Nanobody designs against a Sphingobacterium HPt domain

A tyrosine on one of the target's helices is the landmark of this site, within reach of all three binding loops of the starting nanobody. The target is an HPt domain-containing protein from Sphingobacterium, and the binder is a 115-residue VHH. The structures here are models, and every effect on binding is computed, not measured.

Target sequence: MSKFKIINPEVLKSSMMNNMEMVKQLINLYLTQGKVDFETLQSAVEARDLQEVASKSHHIKPTMEYIGATDLRILFQELEQKAKKNEPSDVIEETFSRLKKDFDTAMIELEAYSTSLVDA

Starting binder: QVQLQESGGGLVQAGGSLRLSCAVSGITFDDYLYYWYRQAPGKQRELVAIIALFGLTFYADSAKGRFTISRDNTKNTVYLQMDNLKPEDTAVYYCNARKPGLEYWGQGTQVTVSS

Folding the sequences together gives this model.
């Protein structure tokens, strides 16, 4: 039964060859280092530092694939490309706003999934 | 054309060290996870080490405490530092790059540990 809108944790499990200790450790890193990386991206957007926006979007983007967050990967790619093309600040901010909504949901979903693994 | 080119293998005396390299081209280096596998003659290929997201590393029991996987994103290269080598480590070592739905293998580099 799928309970998630943004993530697909089966992708993470299979990438780690069903090693649940690795899966739990990676989820903890998403919820700690992953959030810090996203906050750094947010600061770059607020500072209108397009080179840093592109760099941080590029860095975070592949991590979304491994939790099955395909729509997030697409949005990070869009943000990276728009920053590289020096698109206007309002376009950058609009893309980031959609990205933040989905990223925050993904983190909530990862935490819920991690809790279900402890109780199982 | 995707290439994973291993190097750094060779003959080494037991207790010695080797550093394997895997130079990666033709893919976006940062998008993939990297693995080292090995295959001894007559045996099945076995996982040795993984370098995963956020720099998290994982090792097979036979490698723990002796081997270190790392990566250098500026050189698009993955490394396996092998210390305190044993004759049982004799194998062809393979670099493997994966993301969901895709994987690539290197040609392998021979490591031979003499007693």
């Amino acid at each position: 039964m799928s309970k998630f809108k943004i993530i697909n944790p089966e992708v993470l499990k299979s990438s780690m060859m069903n090693n649940m200790e690795m899966v739990k450790q990676l989820i903890n890193l998403y919820l700690t280092q992953g959030k810090v990386d996203f906050e750094t991206l947010q600061s770059a957007v607020e500072a209108r530092d397009l080179q840093e926006v592109a760099s941080k979007s590029h860095h975070i983007k592949p991590t979304m694939e491994y939790i099955g967050a395909t729509d997030l990967r697409i949005l990070f790619q869009e943000l990276e490309q728009k920053a590289k093309k020096n698109e206007p600040s309002d376009v950058i901010e609009e893309t980031f706003s959609r990205l933040k909504k989905d990223f925050d949901t993904a983190m909530i979903e990862l935490e819920a999934y991690s809790t279900s693994l402890v109780d199982a | 054309q995707v290439q994973l080119q291993e190097s750094g293998g060779g003959l080494v005396q037991a207790g010695g060290s080797l550093r394997l390299s895997c130079a990666v081209s033709g893919i976006t280096f940062d998008d993939y996870l990297y693995y080292w596998y090995r295959q001894a003659p007559g045996k099945q290929r076995e996982l040795v080490a993984i370098i995963a997201l956020f720099g998290l590393t994982f090792y097979a029991d036979s490698a723990k405490g002796r081997f270190t996987i790392s990566r250098d994103n500026t050189k698009n290269t993955v490394y396996l530092q092998m210390d305190n080598l044993k004759p049982e480590d004799t194998a062809v070592y393979y670099c493997n790059a994966r993301k969901p739905g895709l994987e690539y293998w290197g040609q392998g580099t021979q490591v031979t540990v003499s007693s």

Numbering is sequential along each chain, with no antibody scheme. The landmark, target Tyr66, hydrogen bonds to the binder's backbone at Asp31 and Leu33 in CDR1 and Arg98 in CDR3. The binder's CDR2 lays Leu53, Phe54 and Leu56 across a largely nonpolar surface around target Leu26, Leu29 and Tyr30, while other binder residues cover target Met17 and Met22. Every replacement is made in the binder, on the running best.

Step 1. Alanine 52 to phenylalanine with phenylalanine 54 to leucine, both in CDR2, is predicted to be a strongly affinity-reducing change. Ala52 only grazes target Leu26, whereas the new ring presses on Leu26 and Tyr66. The binder shifts, and position 54 leaves target Leu29, Tyr30, Gln33, Gly34 and Thr63 for His59. Added bulk at 52 may displace the loop, or the lost ring at 54 may unseat it.

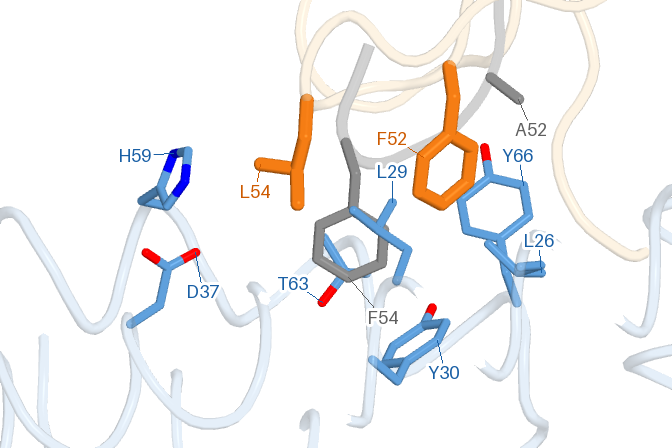
Phenylalanine 54 to leucine and alanine 52 to phenylalanine near target Leu26, Tyr30, His59 and Tyr66, with old side chains gray, new ones orange and target residues blue. Dashes in these pictures mark polar contacts in a single prediction; the text counts only contacts that most of the models share.

Step 2. Leucine 53 to proline with phenylalanine 54 to tyrosine, in CDR2, destabilizes the modelled complex. Pro53 keeps target Tyr66 but trades Tyr30 and Thr63 for Leu26, and Tyr54 retains the old ring's contacts except Thr63. Target Tyr66 gains a backbone hydrogen bond from binder Tyr32 but loses its contacts with binder Arg98 and Pro100. Proline's constrained backbone may be responsible, though its effect is not isolated.

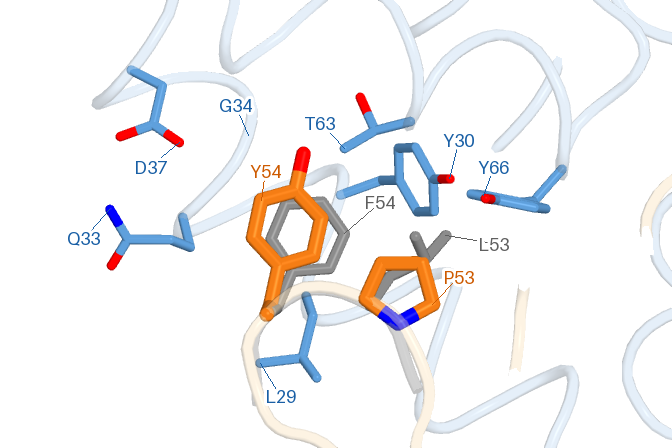
Phenylalanine 54 to tyrosine and leucine 53 to proline, with target Leu29, Tyr30, Thr63 and Tyr66.

Step 3. With tyrosine 32 to lysine in CDR1 and alanine 52 to tyrosine in CDR2, the variant is predicted to bind far worse than the running best. The original residues only brush target Tyr66 and Leu26, respectively, and the variant has no reliable placement. A ring at 52 has again accompanied a large loss, which suggests limited room, but the new charge at 32 could also matter.

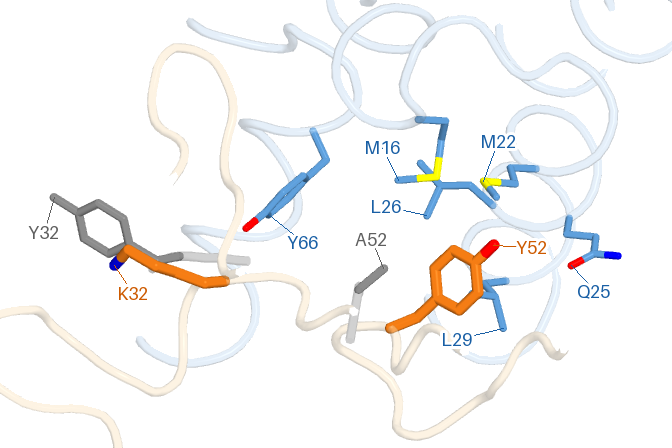
Alanine 52 to tyrosine and tyrosine 32 to lysine, with target Met16, Leu26 and Tyr66.

Step 4. Tyrosine 32 to phenylalanine with phenylalanine 54 to leucine would seem to leave predicted affinity much lower. The model cannot settle on a binding mode. Position 32 loses only a hydroxyl, while 54 loses the flat ring lying across target Leu29, Tyr30 and Gly34. That ring is the likelier cause, although neither replacement is tested alone.

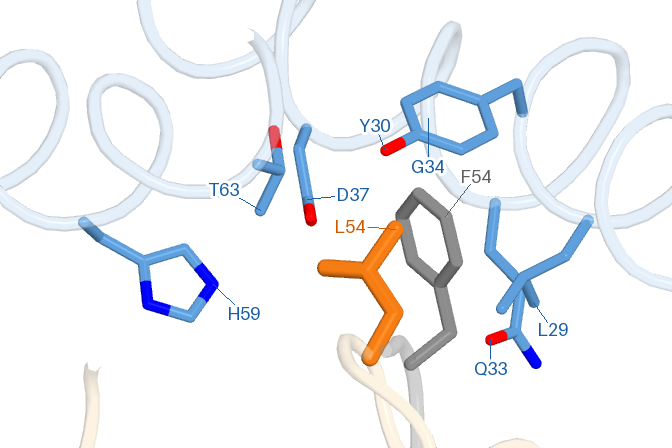
Phenylalanine 54 to leucine, with target Leu29, Tyr30, Gln33 and Gly34.

Step 5. In the proline 100 to methionine variant, the computed interaction is greatly weakened. Pro100 in CDR3 nestles against target Val11, Glu65 and Tyr66, and with methionine no dependable complex emerges. Both side chains are nonpolar, so proline probably contributes through its compact shape or by stiffening the loop.

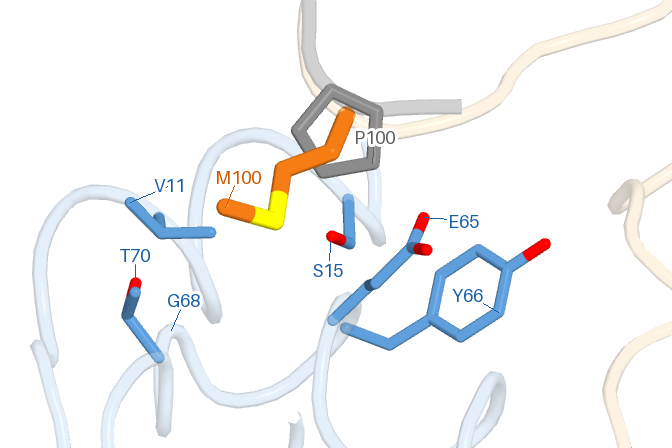
Proline 100 to methionine, with target Val11, Glu65 and Tyr66.

Step 6. Following isoleucine 50 to leucine and phenylalanine 54 to isoleucine, both in CDR2, predicted binding is sharply reduced. Ile50 normally rests on target Met22 and Phe54 spans the surface around Tyr30, but the variant's position is uncertain. Keeping both residues hydrophobic is not enough, which suggests that shape matters at one or both.

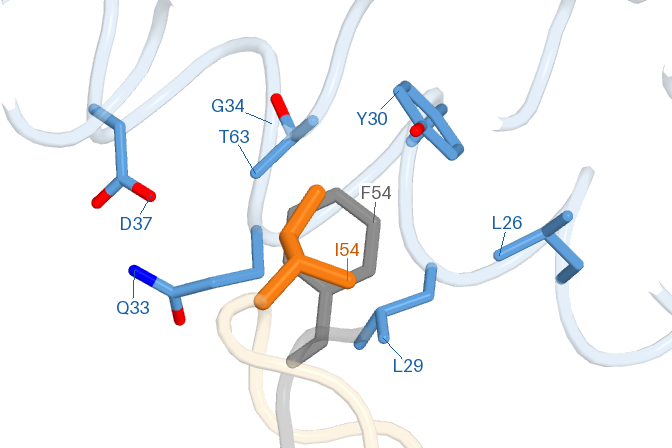
Phenylalanine 54 to isoleucine, with target Leu29, Tyr30, Gly34 and Thr63.

Step 7. Aspartate 31 to asparagine with leucine 33 to lysine, in CDR1, is computed to lower affinity severely. Asp31 lies on target Pro62, Leu33 lies on Tyr66, and both bond to Tyr66 through their backbones. The variant cannot be placed with confidence. Removing an acid and adding a base may be unfavorable near target Arg73, or lysine may be costly to bury beside Tyr66.

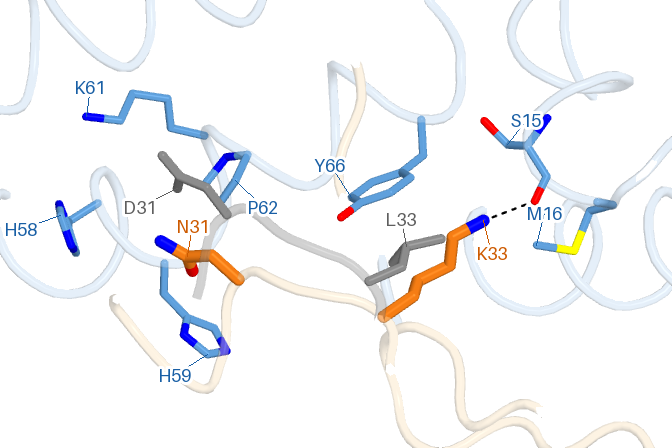
Leucine 33 to lysine and aspartate 31 to asparagine, with target Met16, Pro62 and Tyr66.

Step 8. Leucine 56 to isoleucine greatly destabilizes the predicted complex. Leu56 in CDR2 fits against target Gln25, Leu26 and Leu29, while its isomer yields no trustworthy arrangement. Size and hydrophobicity hardly change, so branching closer to the backbone probably spoils the fit or the loop's conformation.

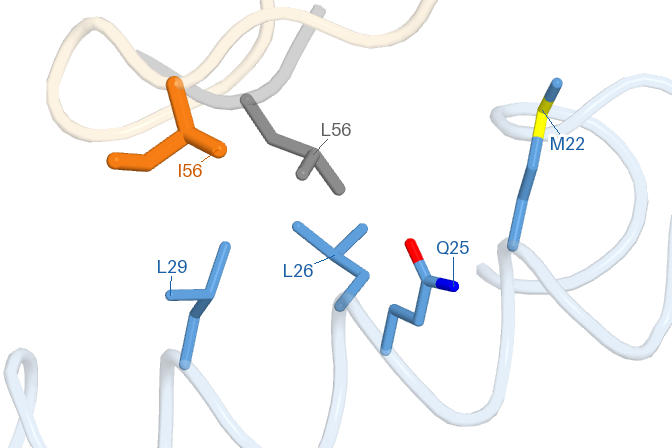
Leucine 56 to isoleucine, with target Met22, Gln25, Leu26 and Leu29.

Step 9. According to the prediction, the aspartate 31 to glutamate variant binds better than the running best. This CDR1 position keeps its contact with target Pro62 and its backbone bond to Tyr66, and adds a salt bridge to Arg73. The extra methylene apparently brings the same charge within reach of a partner. Glu31 is carried forward.

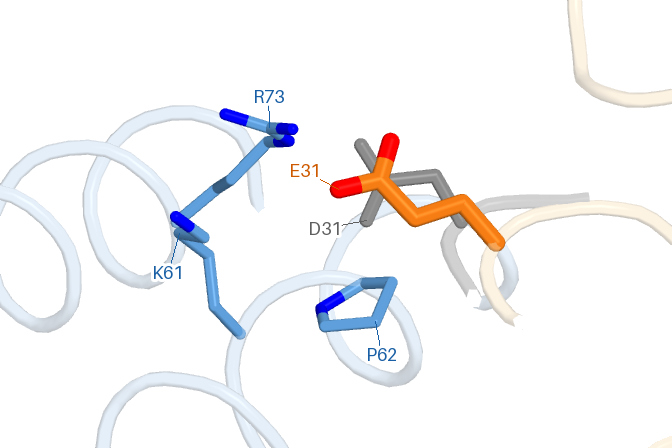
Aspartate 31 to glutamate, with target Lys61, Pro62 and Arg73.

Step 10. Leucine 53 to threonine with phenylalanine 58 to proline, in CDR2, leaves expected affinity far lower. The binder moves, and Thr53 gives up target Tyr30 and Tyr66 to hydrogen bond with the backbone of His59. Pro58 keeps target Gln25 but loses Met22, and binder Glu31 parts from target Pro62, Tyr66 and Arg73. The new polar bond seems poor compensation for the lost packing.

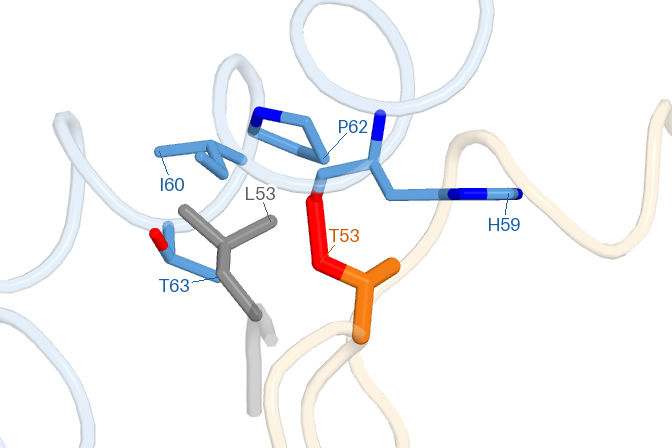
Leucine 53 to threonine near target His59, Pro62 and Thr63, with the old binder laid onto the new pose.

Step 11. With phenylalanine 54 to tyrosine and leucine 56 to isoleucine, the modelled interaction is much weaker. Tyr54 holds target Leu29 and Gln33 but lets go of Tyr30 and Gly34, while Ile56 loses Leu26. Binder Arg98 also loses its backbone bond to target Tyr66. Isoleucine alone is damaging in step 8, so the tyrosine's share is unclear.

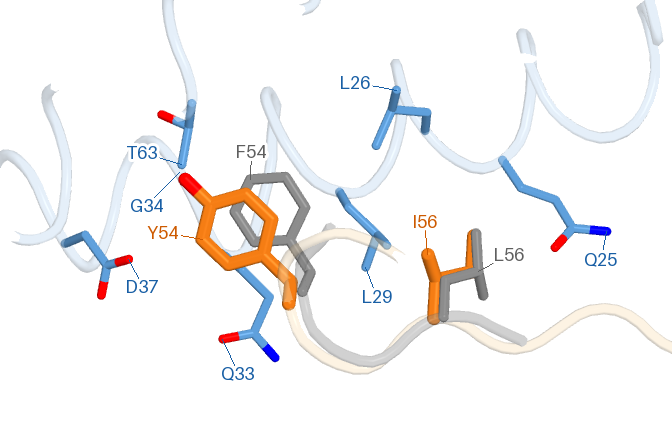
Phenylalanine 54 to tyrosine and leucine 56 to isoleucine, with target Leu26, Leu29, Gln33 and Gly34.

Step 12. After leucine 53 to proline and phenylalanine 58 to aspartate, computed binding falls steeply. As in step 2, Pro53 swaps target Tyr30 for Leu26 and binder Arg98 loses its bond to target Tyr66, a repetition that points toward the proline. Asp58 stays on target Met22 and hydrogen bonds to Asn19, but leaves Gln25. A salt bridge from binder Lys99 to target Glu65 also disappears.

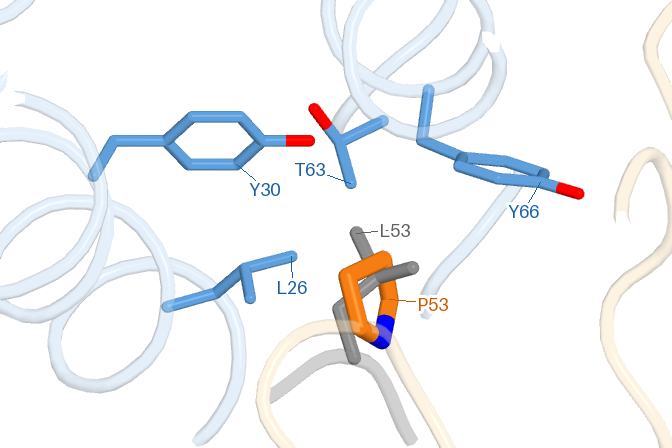
Leucine 53 to proline, with target Leu26, Tyr30, Thr63 and Tyr66.

Step 13. Tyrosine 32 to leucine, in CDR1, is predicted to reduce affinity. Either side chain makes only glancing contact with target Tyr66, so direct contacts do not explain the result. Elsewhere, binder Glu31 loses its bridge to target Arg73, and binder Lys99 comes off target Tyr66. Tyr32 may support the loops that do the binding.

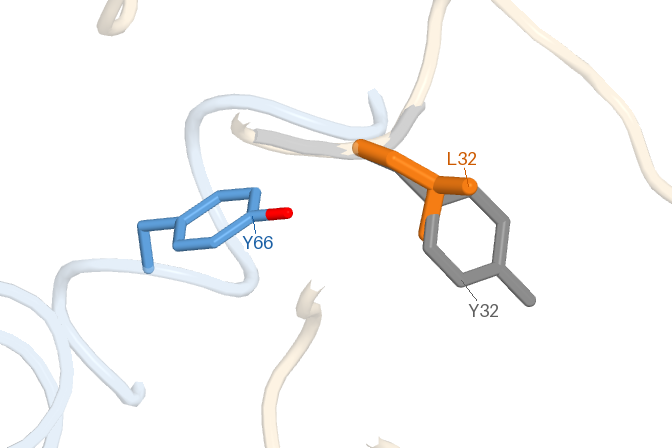
Tyrosine 32 to leucine, with target Tyr66.

Step 14. Tyrosine 32 to arginine with phenylalanine 54 to leucine heavily destabilizes the computed complex. No convincing binding mode remains to compare with the old contacts, slight at target Tyr66 and broad around Tyr30. Leu54 has now accompanied a large loss with three different partners, but step 13 shows that replacing Tyr32 can cost something by itself.

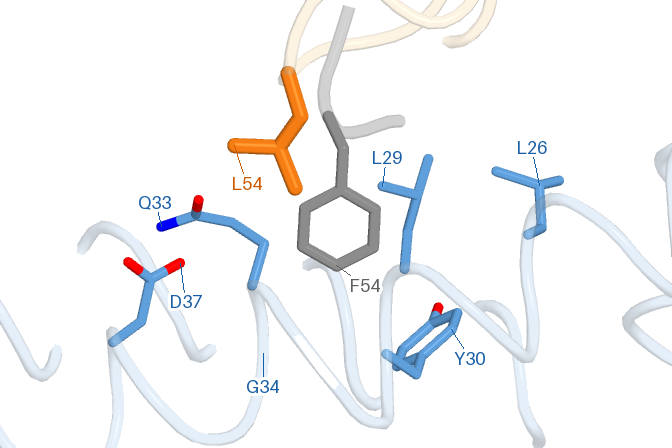
Phenylalanine 54 to leucine near target Leu29, Tyr30 and Gly34, with the variant laid onto the earlier design's pose.

Step 15. The variant with leucine 33 to glutamine in CDR1 and phenylalanine 58 to histidine in CDR2 is predicted to bind better than the running best. Binder Gln33 still lies against target Tyr66 and restores a backbone hydrogen bond that Leu33 no longer makes in the running best. Binder His58 keeps target Met22 and releases Gln25, while binder Leu53 regains target Thr63. Neutral polar side chains may suit these positions, though the credit cannot be divided. Both are kept.

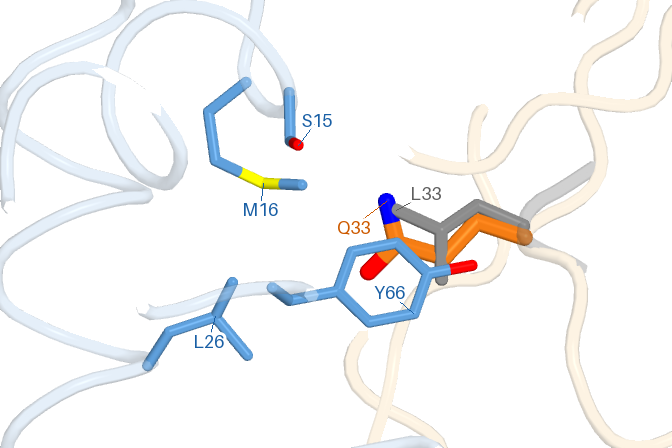
Leucine 33 to glutamine, with target Ser15, Met16, Leu26 and Tyr66.

Step 16. Aspartate 30 to glutamate with tyrosine 35 to phenylalanine, in CDR1, would seem to leave predicted affinity higher. Asp30 has no lasting target contact, and Glu30 just reaches target His58. Phe35 stays on target Met17 but gives up the hydroxyl's hydrogen bond to the backbone of Ser15. The contacts do not account for the gain, though that bond appears dispensable. Both replacements join the running best.

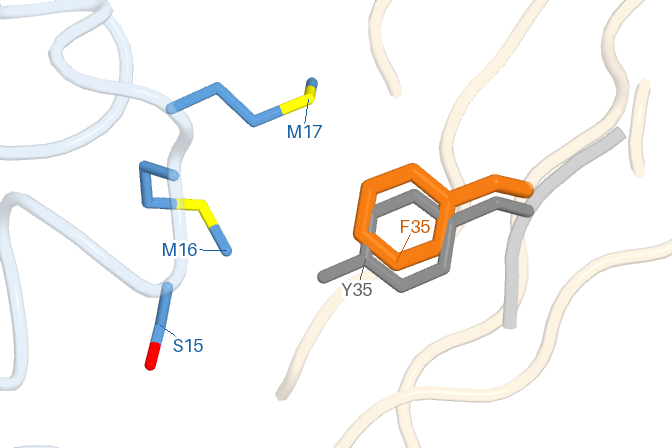
Tyrosine 35 to phenylalanine, with target Ser15, Met16 and Met17.

Step 17. In the glutamine 33 to phenylalanine variant, the predicted interaction is greatly weakened. The ring keeps target Tyr66 and adds Ser15 and Met16, but binder Leu53 loses target Tyr30. Extra bulk in CDR1 may lever CDR2 out of place, at a cost the added contacts do not repay.

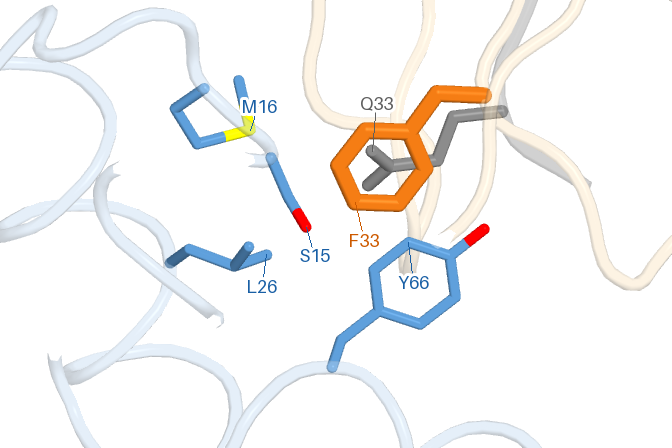
Glutamine 33 to phenylalanine, with target Ser15, Met16, Leu26 and Tyr66.

The best design overall comes from step 16 and carries Glu30, Glu31, Gln33, Phe35 and His58. It is predicted to bind far better than the start, with a confidently modelled interface.

Final binder: QVQLQESGGGLVQAGGSLRLSCAVSGITFEEYQYFWYRQAPGKQRELVAIIALFGLTHYADSAKGRFTISRDNTKNTVYLQMDNLKPEDTAVYYCNARKPGLEYWGQGTQVTVSS

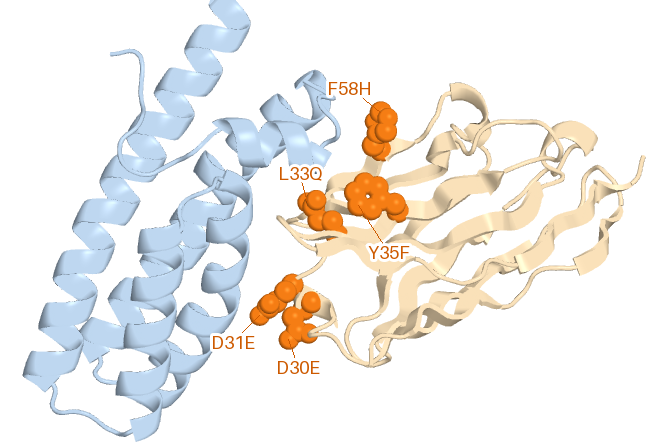
The whole final complex, with the target pale blue, the binder pale orange and side chains that differ from the start as orange spheres.

The predictions favor a binder that surrounds target Tyr66, using backbone hydrogen bonds from positions 31 and 98 and packing from Gln33, Leu53, Lys99 and a compact Pro100. They also favor closely fitted nonpolar side chains in CDR2: a small Ala52, Leu53 on target Tyr30 and Thr63, a Phe54 ring over target Leu29 and Gly34, and Leu56 against target Leu26. Target Met17 takes the binder's Phe35 and framework Leu47, and target Met22 takes the binder's Ile50 and His58.

Glutamate is preferred to aspartate at binder position 31, although its bridge to target Arg73 is absent from the final model, as is the backbone bond from binder Gln33. The final salt bridge joins binder Lys99 to target Glu65. Like charges also lie close, binder Glu31 near target Glu65 and binder Lys99 near target Arg73, so charge placement needs care.

The clearest binder replacements to avoid, each tested alone, are isoleucine at 56, methionine at 100, phenylalanine at 33 and leucine at 32. Paired replacements also argue against rings at 52, proline or threonine at 53, and exchanging Phe54. Across these models, the target favors side chains that preserve the fit around its Tyr30 and Tyr66 over those that simply add contact.